Biochemist: The target is a bacterial intracellular protease/amidase: MAKNVLVPIADGSEDIETASIVDVLSRAGATVTVASVCALQITASNGLKLIADQLISECVNNSYDLIVLPGGMPGAEHLRDSKELVKMLKRQQEEGKLYAAICASPFVVLHHHGLLADRKATAYPGFAEQLENSDSIDSRVVVDKNCITSRGPGTAVEFALKLVEELYGEQKAKEIAEAMLVI

The starting nanobody, numbered sequentially like the target, is: AVQLQASGGGFVQPGGSLRLSCAASGFKVSGLPTGWFRQAPGKEREFVSAISAGDGTTYYADSVKGRFTISRDNSKNTVYLQMNSLRAEDTATYYCAASLYKTLESVDDASYWGQGTQVTVSS

Co-folded model of the target and the binder:
């Protein structure tokens, strides 16, 4: 059974993080929907132009096994300010389904909207130090219940592989890591 | 959630003084550039003053240099704007703001905004 994954993006989303998330989850067999909170075509924070599958407004009533937020500035601010995305994230947490963020987004989006209350998490340096629970901020990937966070572009592949593990199990994640030459 | 709560506005005569306070929650004022903007009726919101993350370097708009002083109290997680020698042209709604970037010198730098506090300078 294919897992449904939502990857929200915006102008200024992080290039490596977005690509790593989409690439690795697609390798695992997930149905990945890239949804823009802006126009369908966005410019990523370091210049890559991306075309989303849909606008976030078209996804609001759908159910996802995972919602995962790339970082990047101003991308994370645009994600923070999307009323549709925030509604979906709160529903995701209430239903006990997976939600995840990397780089700026754990602080800028999740912390801002109260989605890291009672959660250990990490984020990009500077943002990580602003989190309420700082016990895990040096960890490259943090899993706490149904919330997964990571630090930045240099941890993006390992973050995405942890998402595969949470969706499909450890063996699937290992197979993909070997195929990608991570191990 | 990140929140900024501005207070301390009021009515004052020309030449008088007021002190504005910006109480922050959801972040440490030592960790994000934080400052003040103002907006008079019919005008665009403009930069007034900011204090940098870390070392606490202060910045001022030319129109307020020498009259206004920004400071911060990390133990109260609060930024202050001491406004002296107030003039009629200082009349505005004053907004506290914080930046997720390295600096806070224009409206485009601001990532978080508080609600405003009114300052009225009039005889």
């Amino acid at each position: 059974m294919a897992k449904n994954v939502l990857v929200p993006i915006a102008d200024g989303s992080e290039d490596i993080e977005t690509a790593s998330i989409v690439d690795v989850l697609s390798r695992a067999g997930a149905t990945v929907t890239v949804a823009s909170v802006c126009a369908l075509q966005i410019t990523a924070s370091n210049g890559l132009k991306l075309i989303a599958d849909q606008l976030i407004s078209e996804c609001v009533n759908n159910s996802y096994d995972l919602i995962v937020l790339p970082g990047g500035m101003p991308g994370a601010e645009h994600l923070r300010d999307s009323k549709e995305l925030v509604k979906m994230l709160k529903r995701q947490q209430e239903e006990g389904k997976l939600y995840a963020a990397i780089c700026a987004s754990p602080f800028v989006v999740l912390h801002h909207h109260g989605l890291l209350a009672d959660r250990k998490a990490t984020a990009y340096p500077g943002f990580a130090e602003q989190l309420e629970n700082s016990d895990s901020i040096d960890s490259r990937v943090v899993v706490d219940k149904n919330c997964i966070t990571s630090r930045g572009p240099g941890t993006a592949v390992e973050f995405a592989l942890k998402l595969v593990e949470e969706l499909y199990g450890e063996q699937k994640a290992k197979e993909i890591a070997e195929a990608m030459l991570v191990i | 959630a990140v929140q900024l709560q501005a207070s301390g506005g009021g009515f004052v005569q020309p030449g008088g003084s007021l002190r504005l306070s910006c109480a922050a929650s959801g972040f440490k004022v030592s960790g994000l550039p934080t400052g003040w903007f103002r907006q008079a009726p019919g005008k665009e919101r403009e930069f007034v003053s900011a204090i940098s993350a870390g070392d606490g370097t202060t910045y001022y708009a030319d129109s307020v240099k020498g009259r206004f002083t920004i400071s911060r109290d990390n133990s109260k997680n609060t930024v202050y704007l001491q406004m002296n020698s107030l003039r009629a042209e200082d009349t505005a709604t004053y907004y506290c703001a914080a930046s997720l970037y390295k600096t806070l010198e224009s409206v485009d730098d601001a990532s978080y905004w508080g609600q405003g506090t009114q300052v009225t300078v009039s005889s």

Structural biologist: All the structures and binding outcomes here are computed predictions, untested by experiment.

Biochemist: What does L100G, in the binder's CDR3, do?

Structural biologist: It reduces predicted binding. Leu100 nestles against a hydrophobic patch formed by the target's Met73, Phe107, Val108 and Phe127. Glycine has no side chain to cover that patch, which may be why the variant cannot be placed reliably.

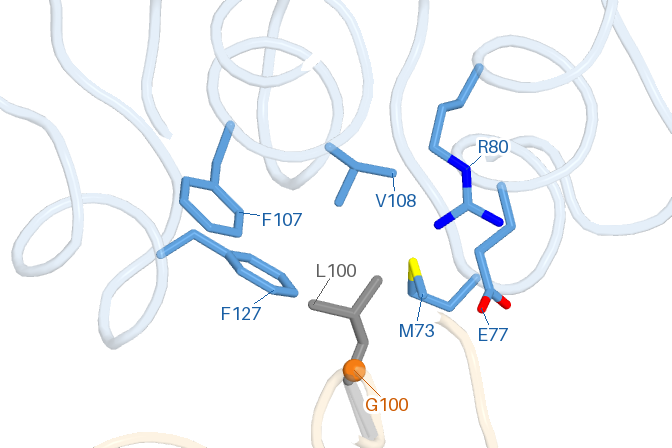
L100G laid onto the earlier pose, with the old side chain gray, the new residue orange and target residues, including Met73 and Phe107, blue. Dashes in these pictures mark polar contacts in a single prediction; the discussion ignores those that don't recur across predictions.

Biochemist: And a larger residue there, L100Y?

Structural biologist: Predicted binding is reduced again, and the new contacts are uncertain. Tyrosine offers plenty of nonpolar surface, but its rigid ring and hydroxyl probably fit this patch less well than branched leucine.

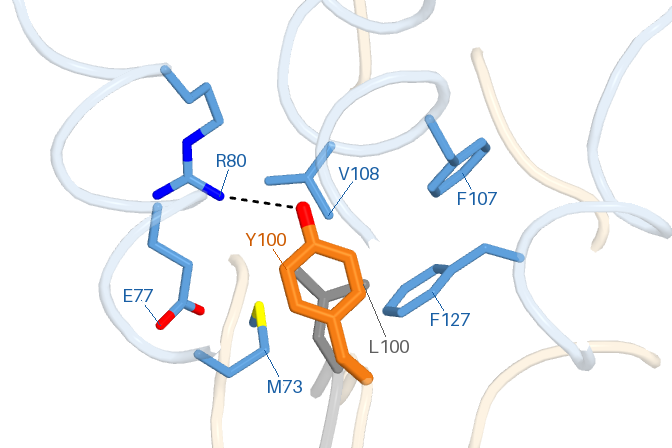
L100Y with target Met73, Phe107, Val108 and Phe127.

Biochemist: How about Y101M, next door?

Structural biologist: That substitution reduces predicted binding. Tyr101 rests against target Met73 and Glu77 and hydrogen-bonds to the glutamate. The variant has no dependable placement, plausibly because methionine supplies neither a flat ring nor a hydroxyl.

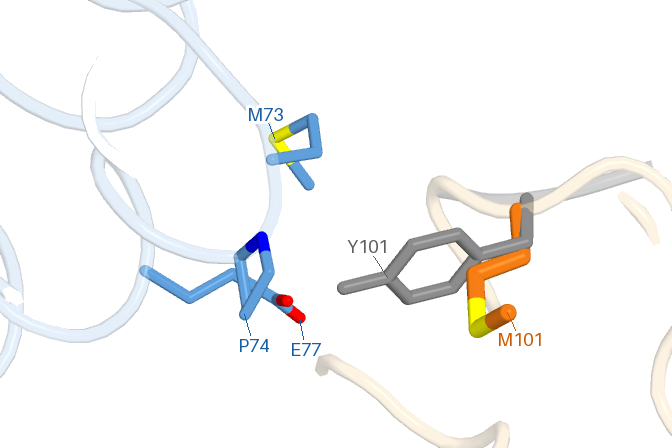
Y101M on the earlier pose, with target Met73, Pro74 and Glu77.

Biochemist: What happens with L100N?

Structural biologist: The result is reduced predicted binding, so the starting sequence remains the working design. Asparagine is near leucine in size, but its amide is costly to bury among nonpolar groups. Its contacts are unresolved, though the three replacements together suggest that both shape and hydrophobicity matter here.

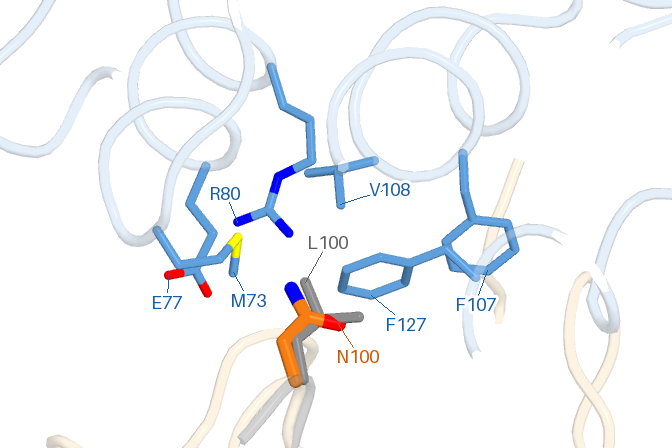
L100N on the earlier pose, with target Met73, Phe107, Val108 and Phe127.

Biochemist: What about L32F+A110V, in CDR1 and CDR3 respectively?

Structural biologist: Predicted binding is improved, and both enter the working design. Leu32 only grazes target Gln130, whereas Phe32 lies against both Phe127 and Gln130. Ala110 brushes target Glu77, while Val110 makes no lasting contact. Elsewhere, binder Val2 loses its backbone hydrogen bond to target His112, and binder Leu100 loses contact with Phe107. The new aromatic pairing could explain the gain, but neither substitution is tested alone.

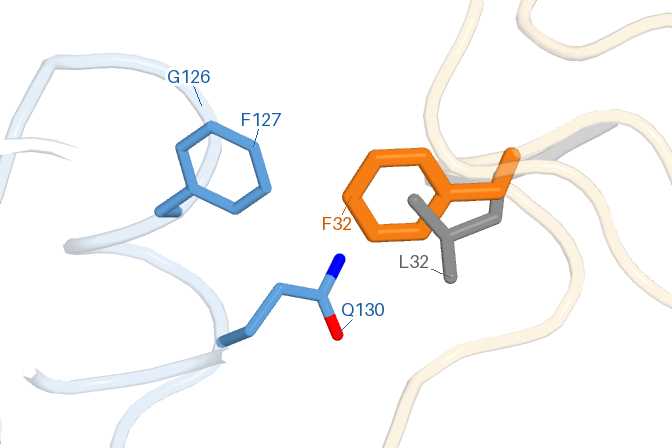
L32F with target Gly126, Phe127 and Gln130.

Biochemist: On that background, how does Y112Q in CDR3 fare?

Structural biologist: It greatly reduces predicted binding. Tyr112 leans on target Arg80 and His112, whose flat side-chain groups make good partners for an aromatic ring. Glutamine presumably cannot replace that broad face, and no trustworthy arrangement emerges.

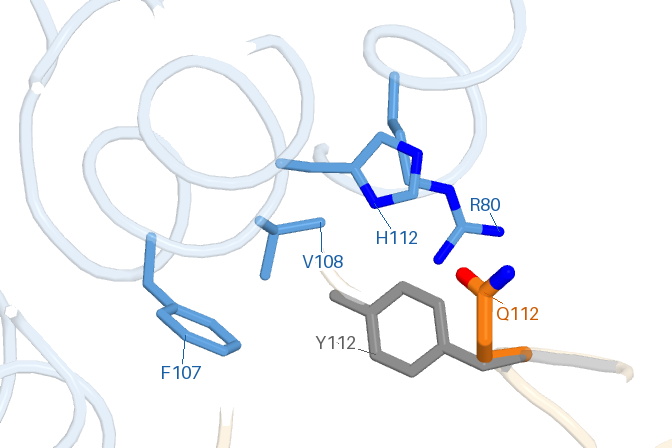
Y112Q on the earlier pose, with target Arg80 and His112.

Biochemist: The next step is G26P+S111L, in CDR1 and CDR3. What follows?

Structural biologist: Predicted binding is sharply reduced. The backbone of Gly26 hydrogen-bonds to target His111, while Ser111 bonds to target Glu77 and, through its backbone, Arg80. Proline restricts the backbone and leucine removes a hydroxyl, so either could be responsible. The variant's placement is too uncertain to tell.

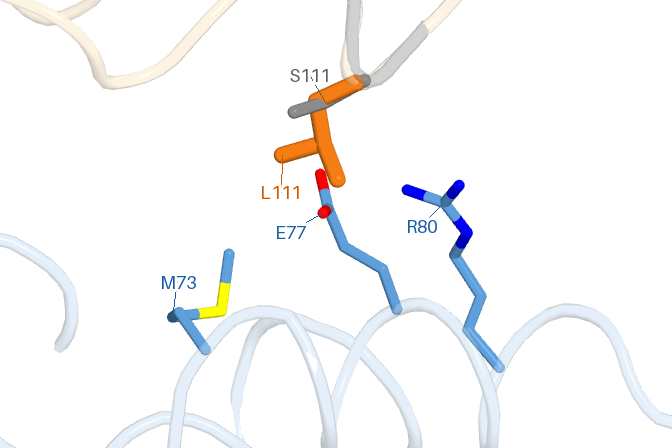
S111L on the earlier pose, with target Met73, Glu77 and Arg80.

Biochemist: What does Y112W give?

Structural biologist: A large reduction in predicted binding, with no clear binding geometry. Being aromatic is apparently not enough: the bulkier indole may not fit where tyrosine meets target Arg80 and His112.

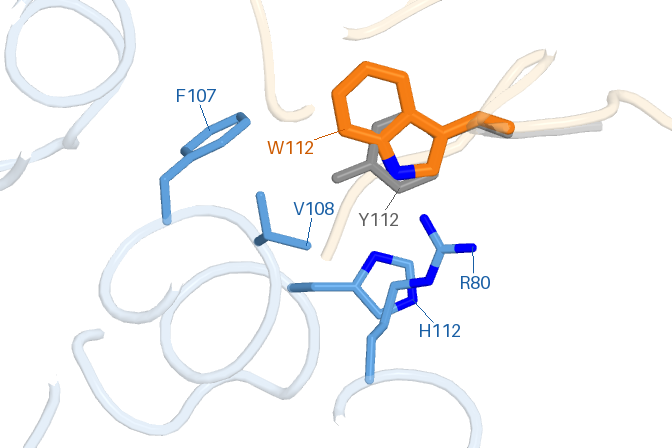
Y112W with target Arg80, Phe107, Val108 and His112.

Biochemist: And S111F by itself?

Structural biologist: This also strongly reduces predicted binding. Phenylalanine cannot reproduce serine's hydrogen bond to target Glu77, and its bulk may disturb the backbone bond to Arg80. That is an inference, since the new contacts cannot be assigned.

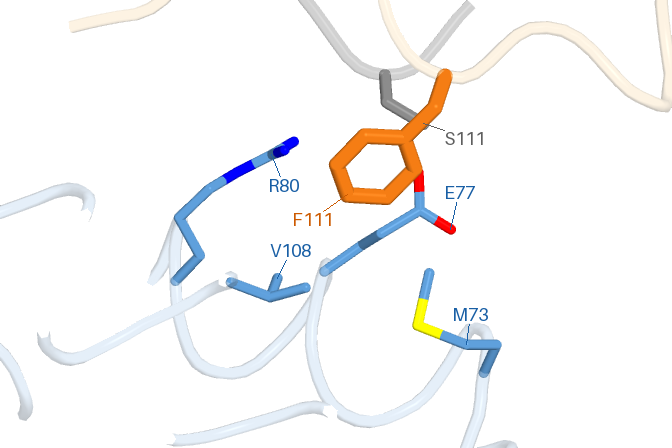
S111F with target Met73, Glu77, Arg80 and Val108.

Biochemist: What comes of D109E, also in CDR3?

Structural biologist: It improves predicted binding and joins the working design. The side chain keeps its negative charge and grows by one methylene. Neither residue touches the target consistently, so the contacts do not explain the gain.

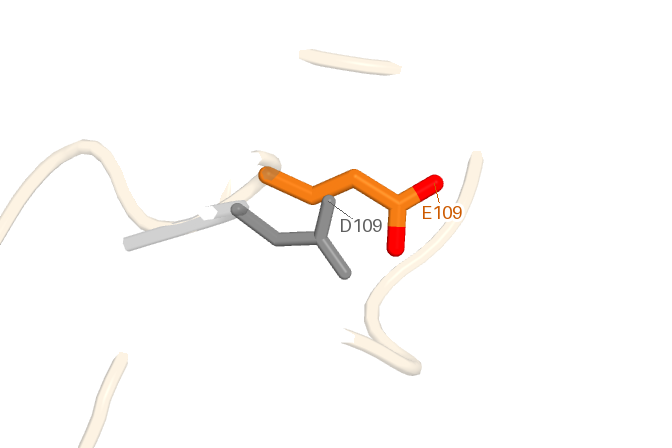
D109E, with no target residue near enough to draw.

Biochemist: How does K28S in CDR1 turn out?

Structural biologist: Predicted binding is greatly reduced, leaving the binder without a reliable position. Lys28 hydrogen-bonds to target Gln130 through its backbone, which serine could also do. Lysine may help shape the loop or attract the target's nearby Glu129, but both ideas are conjecture.

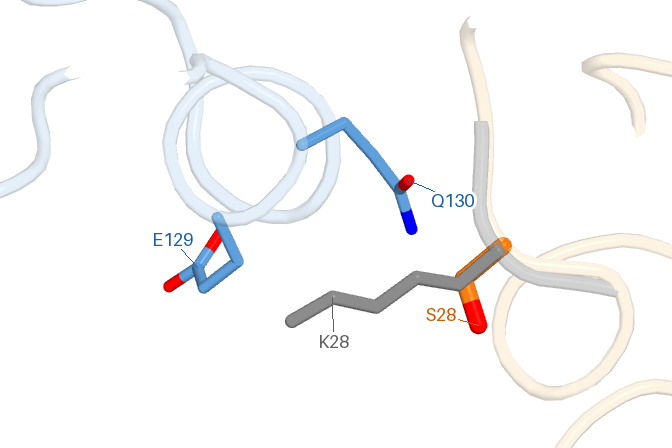
K28S on the earlier pose, with target Glu129 and Gln130.

Biochemist: And the charge reversal K102D in CDR3?

Structural biologist: Here predicted binding is improved, so Asp102 is carried forward. Neither lysine nor aspartate has a persistent partner on the target. An effect on overall charge or loop shape is possible, but the contacts offer no explanation.

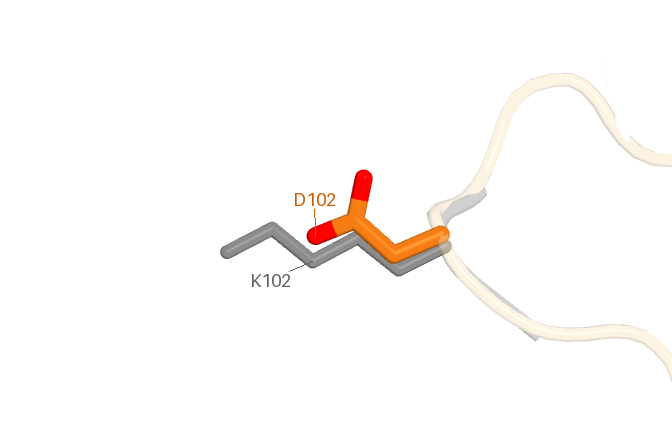
K102D, with no target residue within drawing range.

Biochemist: What is the effect of S111R+Y112G?

Structural biologist: Together they reduce predicted binding severely, and no convincing complex results. Arginine might in principle pair with target Glu77, but it replaces serine's compact hydrogen bond, while glycine removes the ring lying against target Arg80 and His112. Their shares of the loss cannot be separated.

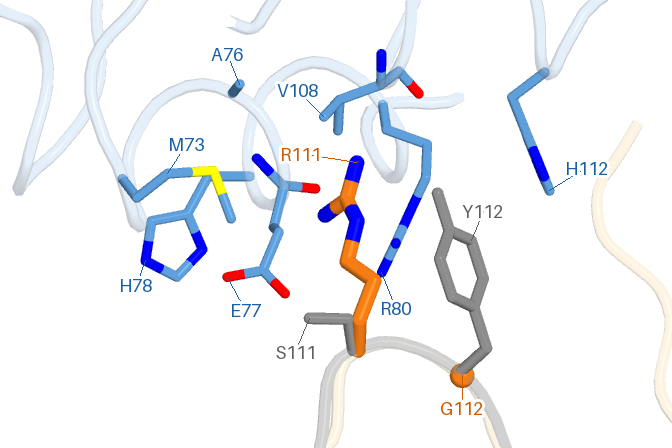
S111R+Y112G on the earlier pose, with target Glu77, Arg80 and His112.

Biochemist: What about G26V in CDR1?

Structural biologist: Predicted binding is reduced, so glycine stays. Val26 presses against target His111 in place of glycine's backbone hydrogen bond. The binder's framework residues Ala1 and Val2 also gain packing against target His112, with Ala1 adding a backbone-to-backbone hydrogen bond. These additions apparently fail to make up for the original bond or glycine's flexibility.

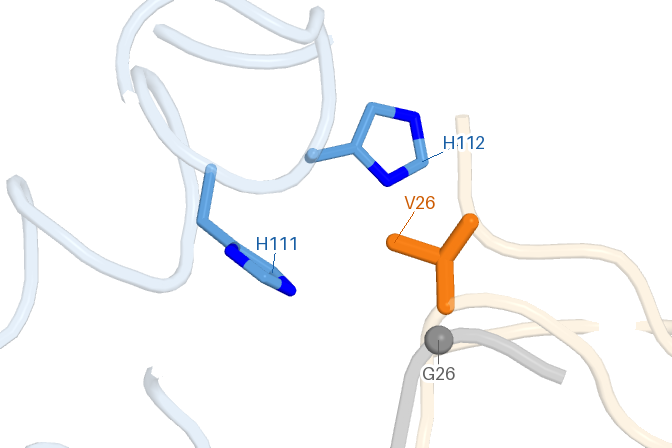
G26V with target His111 and His112.

Biochemist: And V110K+Y112Q in CDR3?

Structural biologist: That step greatly reduces predicted binding, and the new contacts are indeterminate. In the current working design, Val110 just skims target Glu77, which a lysine could attract. But the tyrosine against target Arg80 and His112 is gone, and Y112Q alone already causes a large loss, so lysine's own effect is unknown.

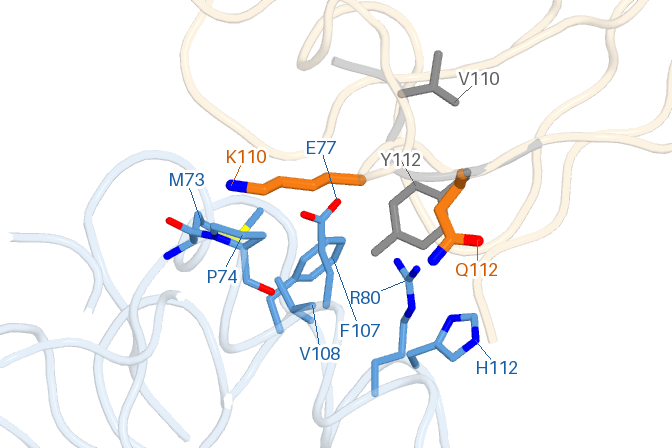
V110K+Y112Q on the earlier pose, with target Glu77, Arg80 and His112.

Biochemist: Which design comes out best overall?

Structural biologist: The one carrying L32F+K102D+D109E+A110V. Its predicted binding is much improved over the start, with moderate confidence in the modelled interface. Its sequence is: AVQLQASGGGFVQPGGSLRLSCAASGFKVSGFPTGWFRQAPGKEREFVSAISAGDGTTYYADSVKGRFTISRDNSKNTVYLQMNSLRAEDTATYYCAASLYDTLESVDEVSYWGQGTQVTVSS

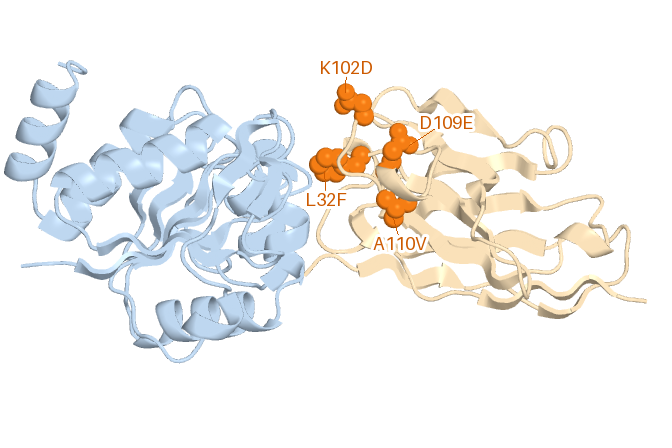
The whole final complex, with the target pale blue, the binder pale orange and side chains that differ from the start as orange spheres.

Biochemist: So what does this target want from a binder?

Structural biologist: The predictions favor a CDR3 with aliphatic Leu100 against target Met73, Val108 and Phe127, and with Tyr101 and small, polar Ser111 hydrogen-bonding to target Glu77. Binder Tyr112 supplies a suitably sized ring for target Arg80 and His112.

In CDR1, they favor Gly26 and Lys28, whose backbones bond to target His111 and Gln130, while framework Val2 again bonds to target His112. Aromatic Phe32 meets target Phe127 and Gln130, though its benefit is seen only together with Val110. Acidic Asp102 and Glu109 are preferred on the binder without steady contact.

The predictions disfavor tiny, polar or bulky replacements for Leu100, a large side chain in place of Ser111, and the tested replacements for either tyrosine, Gly26 or Lys28, even when a substitution adds contacts.